Biochemist: The target is a DUF5071 domain-containing protein from Blautia.

Target sequence: MEDIDMAIDIDTLYEMLDEGQPTEVQEEALREARKIKSLSVFMQPIEYGWSWENCAKVICEKTDEELNSYKYEMLEWLQDLNWPGAFLIMERLEKMDPQLLLNAAIYAVKQALLLKDNEWLGWMSYLIKNKKFYDALSEEKKYQKILKRYYEEYWGELEY

Starting minibinder: RRLGRRALIRLIRRALRHIERIARFLESHDGEGAREYYRRWLDYFIDKAEEYMALLEAWDRERQ

Here is the predicted structure of the unmutated complex.
């Protein structure tokens, strides 16, 4: 069925990934979750918000190449930094290869501007803490300036 | 990693908006399952707001 050797259906797995479960249950669920190749199942699963912290832990263990198809979904997770898992995802994105992330980040910034989602812009601006990412934006000066302004408003003085 | 003072204030404000939305929802919904589900989210955002307030106070003490 799935491309894994999993004995537990996905809804049961999400219930076990719930951060309120006993530690042993969460650890078993994490072991099973690591076997799943399709990472889409960990991208803010609908109706299982209490699993999102543990889903983010699984995501953070993956390589840049494994996460390459999910960059926009990870950027969407930053729409509300209070969401379970959002800090983990933000830090994982900040450490991603800037060349891989650049186009998805620019697209997400464009969507946030269209939607007038100032807080999403503020949280995404954390990415320029990575100087290489900031420098990669130099070919997109408009978005570089926008993210610098939001960073200074939300995170304080940018220091390189 | 260290959160900036402005980020902490924004996080507190957003958590408070979630608390307000959930409280308004609970006023209009009296099903047992819905109340329990949204009460857990309410407690979550209260805890987040308190966490960020403690960090903000620590931030302010360190500057003075």

All structures and outcomes here are computed, with no binding measured.

The first variant swaps binder arginine 14 to serine and lysine 48 to tyrosine. Arg14 forms salt bridges with the target's Asp80 and Glu119, while Lys48 grazes its Asn82. What happens?

Structural biologist: Predicted binding is about the same, so the starting design remains the parent, the one we build on. Both new side chains hydrogen-bond to target Asn82, and Tyr48 also to the backbone of target Leu81, which may offset the lost salt bridges.

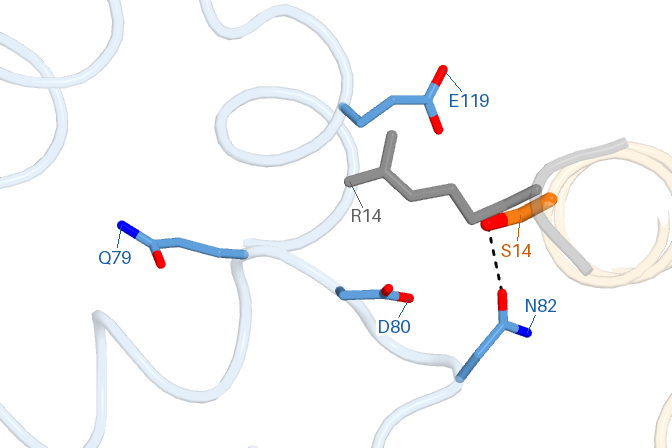
Arginine 14 to serine near target Asp80, Asn82 and Glu119, with the old side chain gray, the new orange and target residues blue. The close-ups each come from a single predicted structure, whose polar contacts are dashed; the text goes by what most predictions agree on, which may be fewer bonds.

Biochemist: What about arginine 1 to glutamine with histidine 18 to tyrosine? Arg1 has no lasting contact, and His18, in the first helix, hydrogen-bonds to target Asp80.

Structural biologist: That is predicted to bind worse, with no reliable placement on the target. Tyrosine may be too long to preserve the hydrogen bond, though either swap could be responsible.

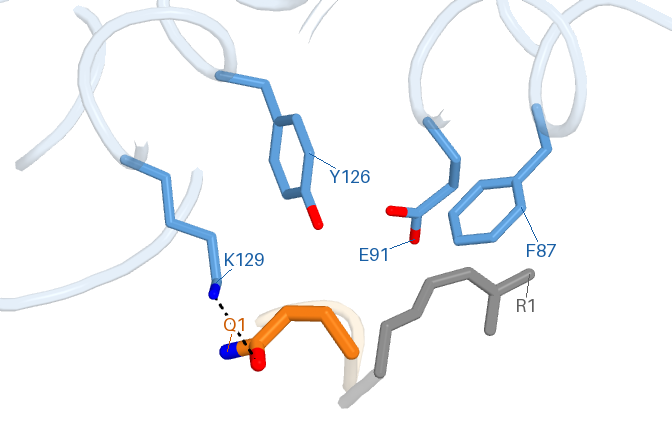
Arginine 1 to glutamine, near target Phe87, Glu91 and Tyr126.

Biochemist: And histidine 18 to lysine with tyrosine 44 to arginine? Tyr44, in the second helix, rests against target Trp50 and Pro84 and hydrogen-bonds to the Asn82 backbone.

Structural biologist: The calculation strongly disfavors it and finds no convincing complex. Arginine probably substitutes poorly for a ring lying against other rings, but the lysine may contribute too.

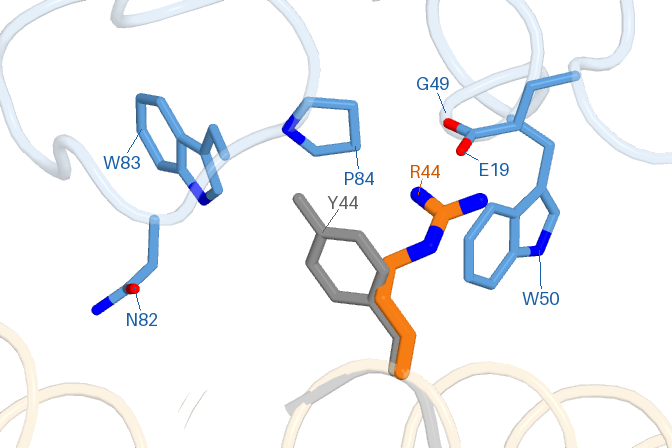
Tyrosine 44 to arginine, overlaid on the parent's pose, near target Trp50, Asn82 and Pro84.

Biochemist: In the binder's opening loop, Gly4 just brushes target Trp155. What does glycine 4 to proline do?

Structural biologist: This variant is expected to be a much stronger binder and becomes the parent. Pro4 sits against Trp155, and binder Arg6 gains contact with target Trp155 and Gly156. Proline likely offers the indole a nonpolar surface while stiffening the loop.

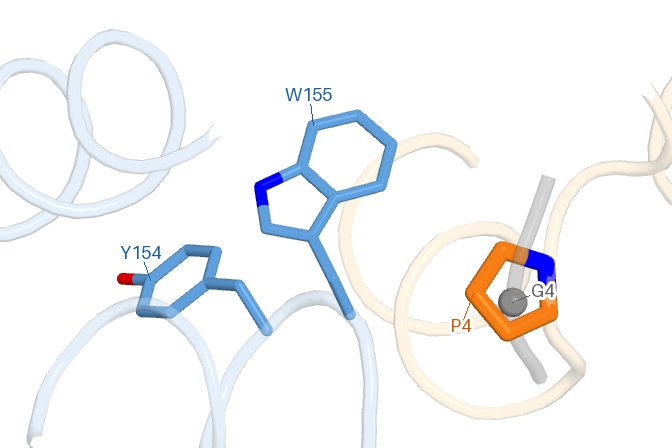
Glycine 4 to proline, beside target Tyr154 and Trp155.

Biochemist: How about lysine 48 to arginine alone, at the fringe of target Asn82?

Structural biologist: It is computed to be neutral and isn't kept. Arginine preserves the charge and makes the same marginal contact.

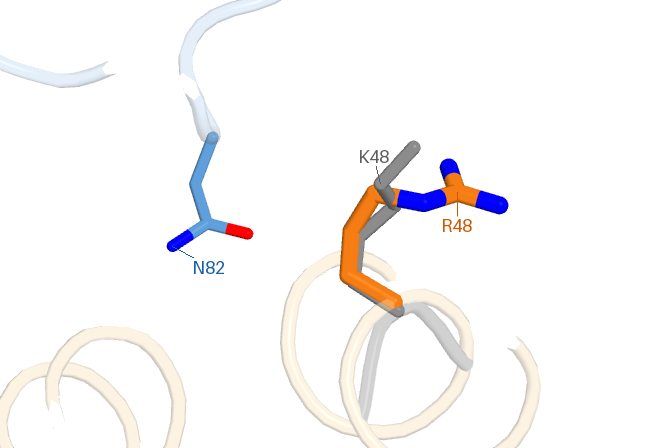
Lysine 48 to arginine, near target Asn82.

Biochemist: Take arginine 10 to serine with tyrosine 44 to histidine. Arg10 lies along target Trp123, pairs with Glu153 and hydrogen-bonds to Tyr154; Tyr44 still meets target Trp50 and Pro84.

Structural biologist: The pair badly underperforms in silico, leaving the binding mode uncertain. Both replacements are smaller, so they may cover two aromatic patches less well.

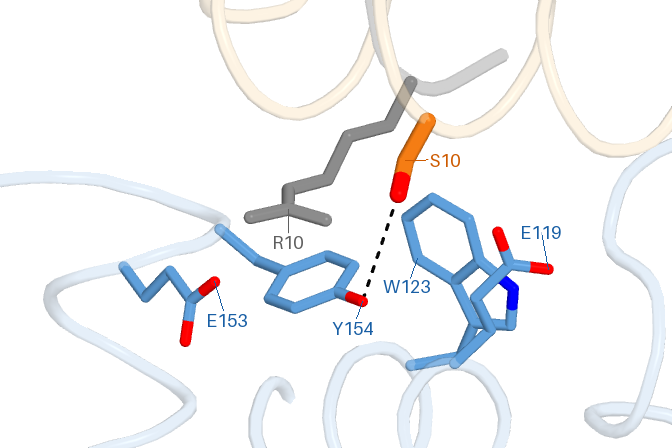
Arginine 10 to serine, near target Trp123, Glu153 and Tyr154.

Biochemist: What of proline 4 to leucine with alanine 7 to glutamate? Both touch target Trp155, and Ala7 shares a backbone hydrogen bond with target Tyr154.

Structural biologist: It is predicted to bind far worse, with no dependable pose. Losing proline's rigidity or putting a charge among aromatic rings could each explain that.

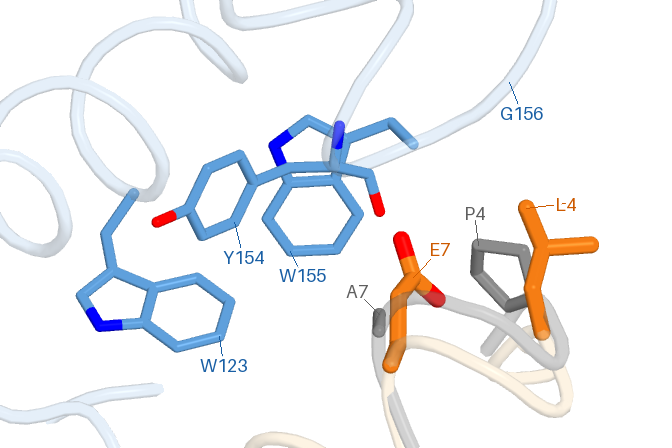
Proline 4 to leucine and alanine 7 to glutamate, near target Trp123, Tyr154 and Trp155.

Biochemist: And arginine 1 to leucine with alanine 15 to methionine? Arg1 is still unengaged, and Ala15 scarcely reaches target Asn82.

Structural biologist: Together they are computed to be highly unfavorable. Leu1 finds target Phe87 and Tyr126, while Met15 contacts Asn82 and binder Phe45 loses its hold there. Methionine may crowd that spot, but its effect isn't isolated.

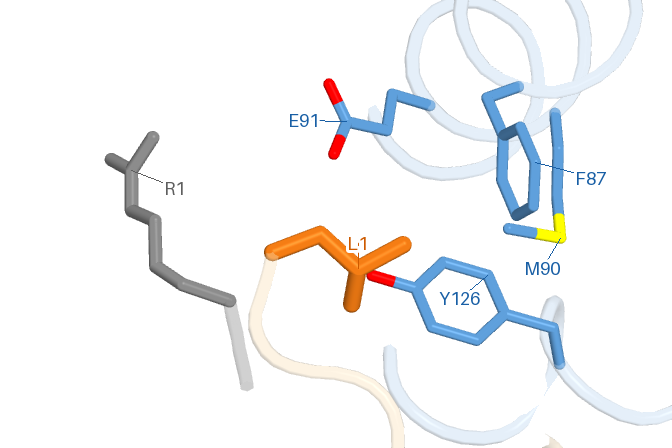
Arginine 1 to leucine, near target Phe87, Met90 and Tyr126.

Biochemist: Consider histidine 18 to asparagine with tryptophan 41 to methionine. His18 bonds to target Asp80, and Trp41 covers target Gly49, Trp50 and Pro84.

Structural biologist: A weaker binder is expected. Asn18 keeps the hydrogen bond, but Met41 reaches only Trp50, suggesting that this patch needs a broad ring.

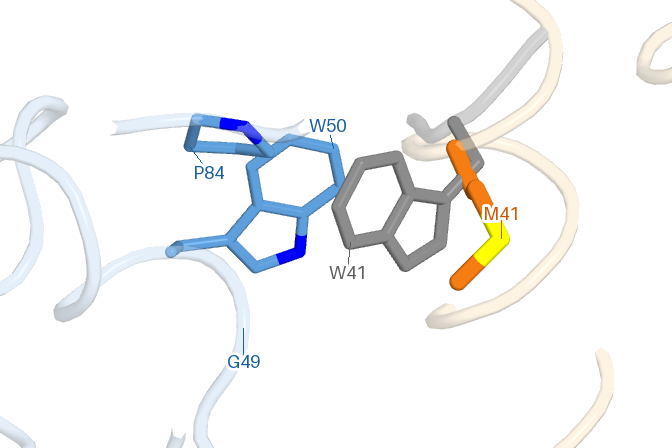
Tryptophan 41 to methionine, near target Gly49, Trp50 and Pro84.

Biochemist: What about arginine 1 to methionine with phenylalanine 45 to tyrosine? Arg1 has no steady partner, and Phe45 leans on target Asn82.

Structural biologist: This one outperforms the parent in silico, and both swaps carry forward. Met1 nestles against target Phe87, Met90, Glu91, Tyr126 and Trp155. Tyr45 stays on Asn82, which gains a hydrogen bond from binder Tyr52. Flexible, nonpolar methionine plausibly suits that largely hydrophobic patch, though the credit belongs to the pair.

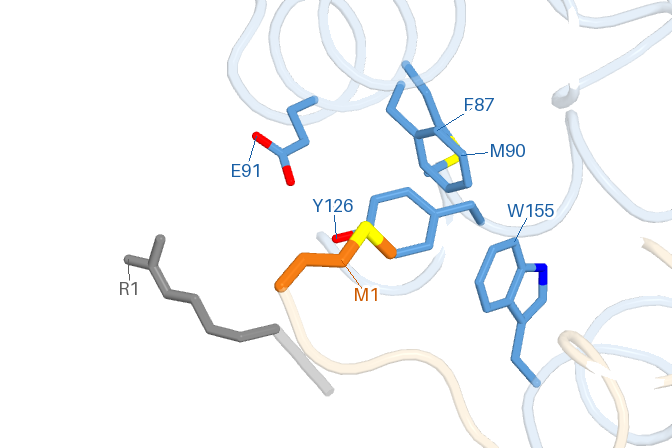
Arginine 1 to methionine, near target Phe87, Met90, Tyr126 and Trp155.

Biochemist: Now alanine 7 to proline with lysine 48 to arginine. Ala7 touches target Trp123 and Trp155 and bonds to the Tyr154 backbone; Lys48 skims target Asn82.

Structural biologist: The calculation heavily disfavors it. Pro7 retains only Trp155, and binder Arg10 loses its hydrogen bond to Tyr154. Since Arg48 was neutral alone, proline is the likelier cause: it lacks an amide hydrogen and may disturb this parent's bonding around Tyr154.

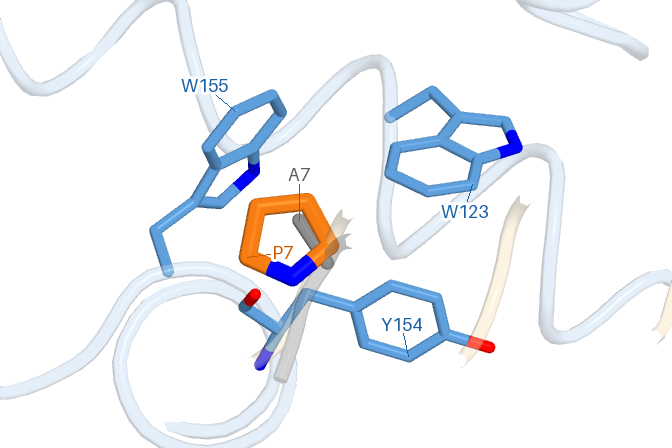
Alanine 7 to proline, near target Trp123, Tyr154 and Trp155.

Biochemist: How do leucine 11 to alanine and arginine 17 to leucine fare? Leu11 presses against target Leu81 and Trp123, and Arg17 pairs with target Glu119.

Structural biologist: The variant is predicted to bind much worse. Ala11 keeps a backbone hydrogen bond to target Asn82 but loses the hydrophobic contacts, and Leu17 cannot form the salt bridge. Either loss could be costly.

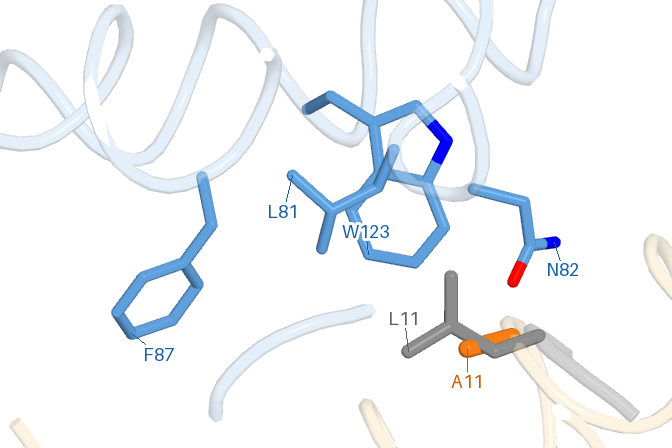
Leucine 11 to alanine, near target Leu81, Asn82 and Trp123.

Biochemist: And leucine 11 to asparagine with tryptophan 41 to tyrosine, at the target's Leu81 and Trp50 patches respectively?

Structural biologist: That is expected to be a far weaker binder, and its placement is unreliable. A polar amide probably suits leucine's greasy surroundings poorly, and tyrosine offers less surface than tryptophan.

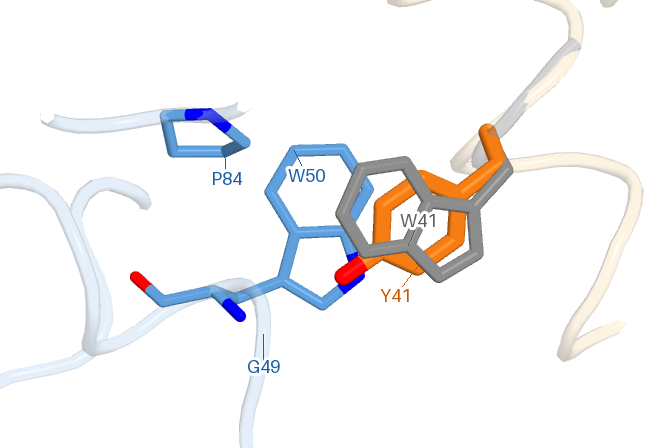
Tryptophan 41 to tyrosine, overlaid on the parent's pose, near target Gly49, Trp50 and Pro84.

Biochemist: Take arginine 10 to valine with lysine 48 to arginine. Arg10 still engages target Trp123, Glu153 and Tyr154, while Lys48 hardly meets target Asn82.

Structural biologist: It is predicted to bind better and becomes the parent, with both swaps. Val10 fits against target Glu119, Trp123 and Tyr154, and Arg48 stays peripheral. Given Arg48's earlier neutrality, compact nonpolar packing at position 10 seems to outweigh the lost salt bridge and hydrogen bond.

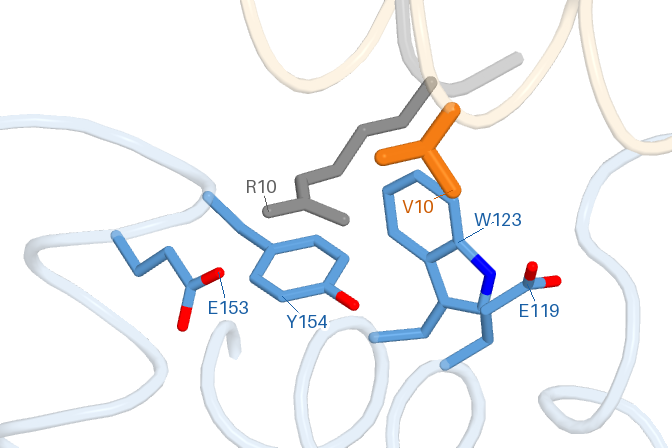
Arginine 10 to valine, near target Glu119, Trp123, Glu153 and Tyr154.

Biochemist: What of proline 4 to tyrosine with tyrosine 44 to alanine? Pro4 contacts target Trp155, and Tyr44 the target's Trp50, Asn82 and Pro84.

Structural biologist: The combination is computed to be very unfavorable and yields no trustworthy complex. It presumably loosens the loop while removing an aromatic anchor.

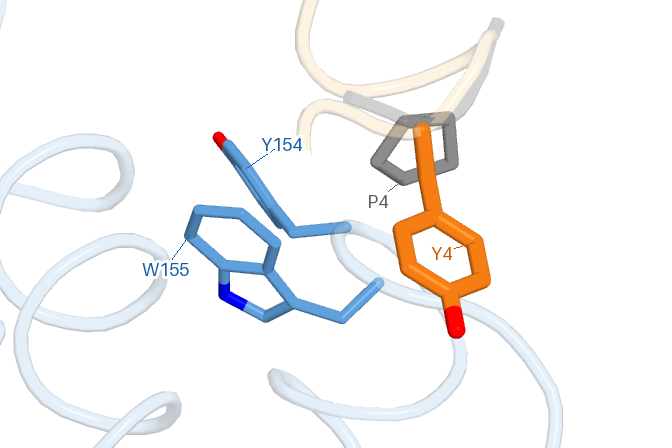
Proline 4 to tyrosine, beside target Tyr154 and Trp155.

Biochemist: How does this parent take alanine 7 to proline with isoleucine 22 to tyrosine? Ala7 now touches only target Trp123, and Ile22 has no stable contact.

Structural biologist: Predicted binding barely changes, so the parent stays. Pro7 meets target Trp123, Tyr154 and Trp155, while Tyr22 remains unengaged. Proline may be tolerated because this parent already lacks the hydrogen bonds from positions 7 and 10 to Tyr154.

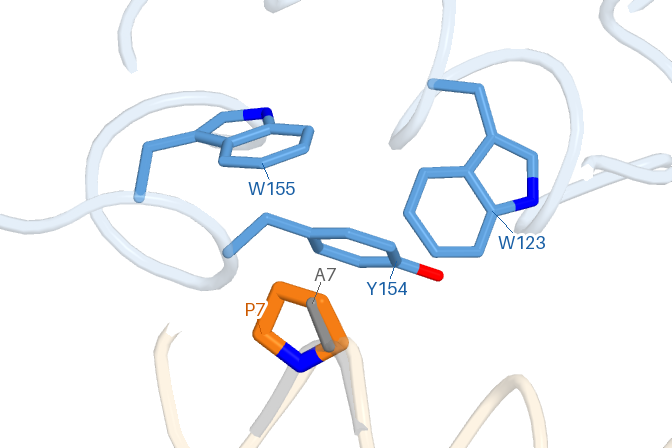
Alanine 7 to proline, beside target Trp123, Tyr154 and Trp155.

Biochemist: And alanine 7 to proline with glutamate 36 to alanine, a second-helix position without a target partner?

Structural biologist: It ties with the parent in silico and isn't adopted. Pro7 touches the same aromatic rings, and Ala36 adds no contact.

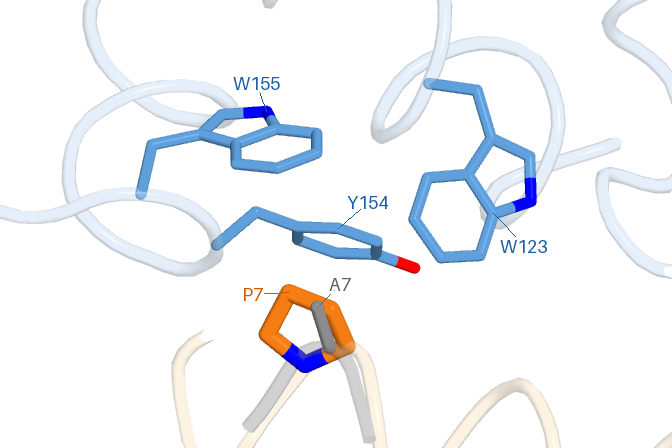
Alanine 7 to proline, with target Trp123, Tyr154 and Trp155.

Biochemist: Suppose alanine 7 to proline comes with alanine 34 to isoleucine, also off the interface?

Structural biologist: The calculation has no real preference, and the parent stands. Pro7 packs as before, and the bulkier Ile34 finds no partner.

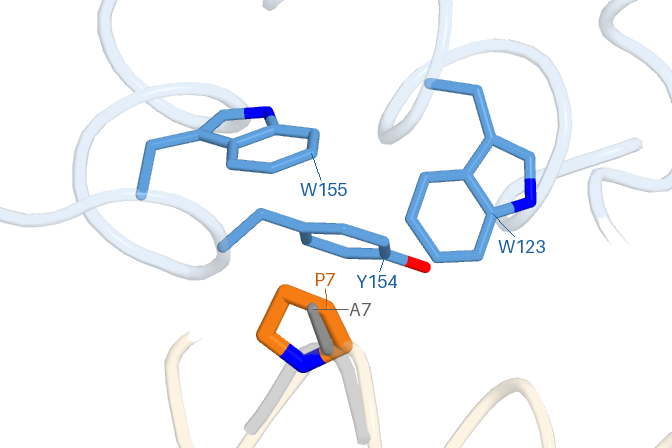
Target Trp123, Tyr154 and Trp155 around the alanine 7 to proline swap.

Biochemist: And alanine 7 to proline with phenylalanine 25 to arginine? Phe25 makes no persistent target contact.

Structural biologist: Binding is expected to be similar, so neither swap is kept. Pro7 repeats its contacts and Arg25 stays free, which suggests that extra contacts at position 7 need not bring a gain.

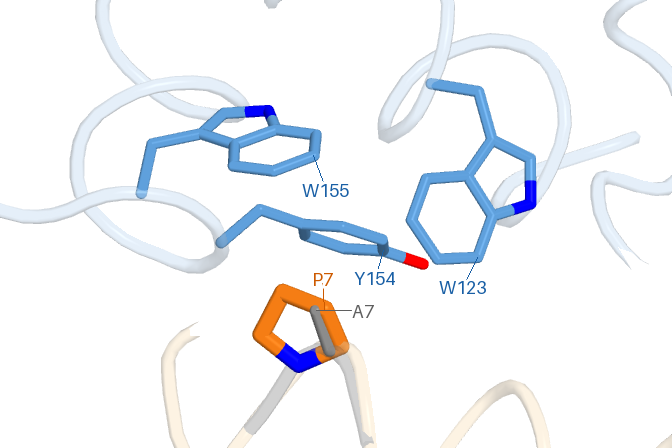
Alanine 7 to proline, shown with target Trp123, Tyr154 and Trp155.

Biochemist: Which design comes out best overall?

Structural biologist: The current parent, carrying Met1, Pro4, Val10, Tyr45 and Arg48. It is predicted to bind far better than the start, with a confidently modelled interface.

Final sequence: MRLPRRALIVLIRRALRHIERIARFLESHDGEGAREYYRRWLDYYIDRAEEYMALLEAWDRERQ

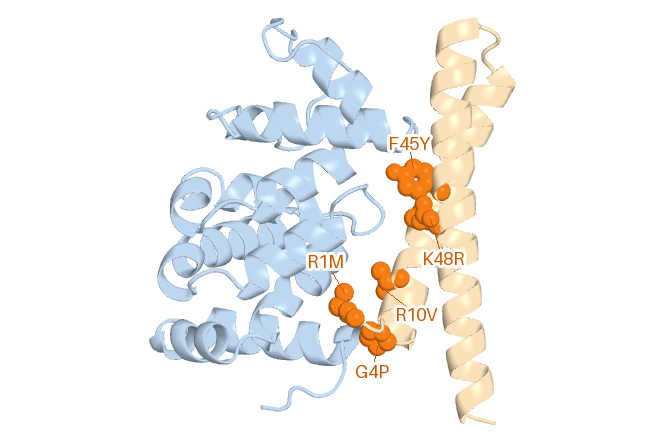
The final complex, with the target pale blue, the binder pale orange and side chains that differ from the start as orange spheres.

Biochemist: So what does this target want from a binder?

Structural biologist: The predictions favor nonpolar cover for its aromatic surface. Binder Met1, Leu3 and a rigid Pro4 gather around target Phe87 and Trp155, while small Ala7, compact Val10 and larger Leu11 cover target Trp123. In the second helix, they favor the broad rings of Trp41 and Tyr44 against target Trp50 and Pro84, with Tyr45 at target Asn82. Binder Arg6, Arg14, Arg17, His18 and Arg40 supply salt bridges or hydrogen bonds to the target's acidic Asp18, Asp80, Glu119 and Glu153.

Most swaps come in pairs, so the cautions are tentative. The predictions argue against shrinking binder positions 11, 41 or 44, replacing Pro4, charging position 7 or enlarging position 15, and against proline at 7 while its backbone hydrogen-bonds to the target.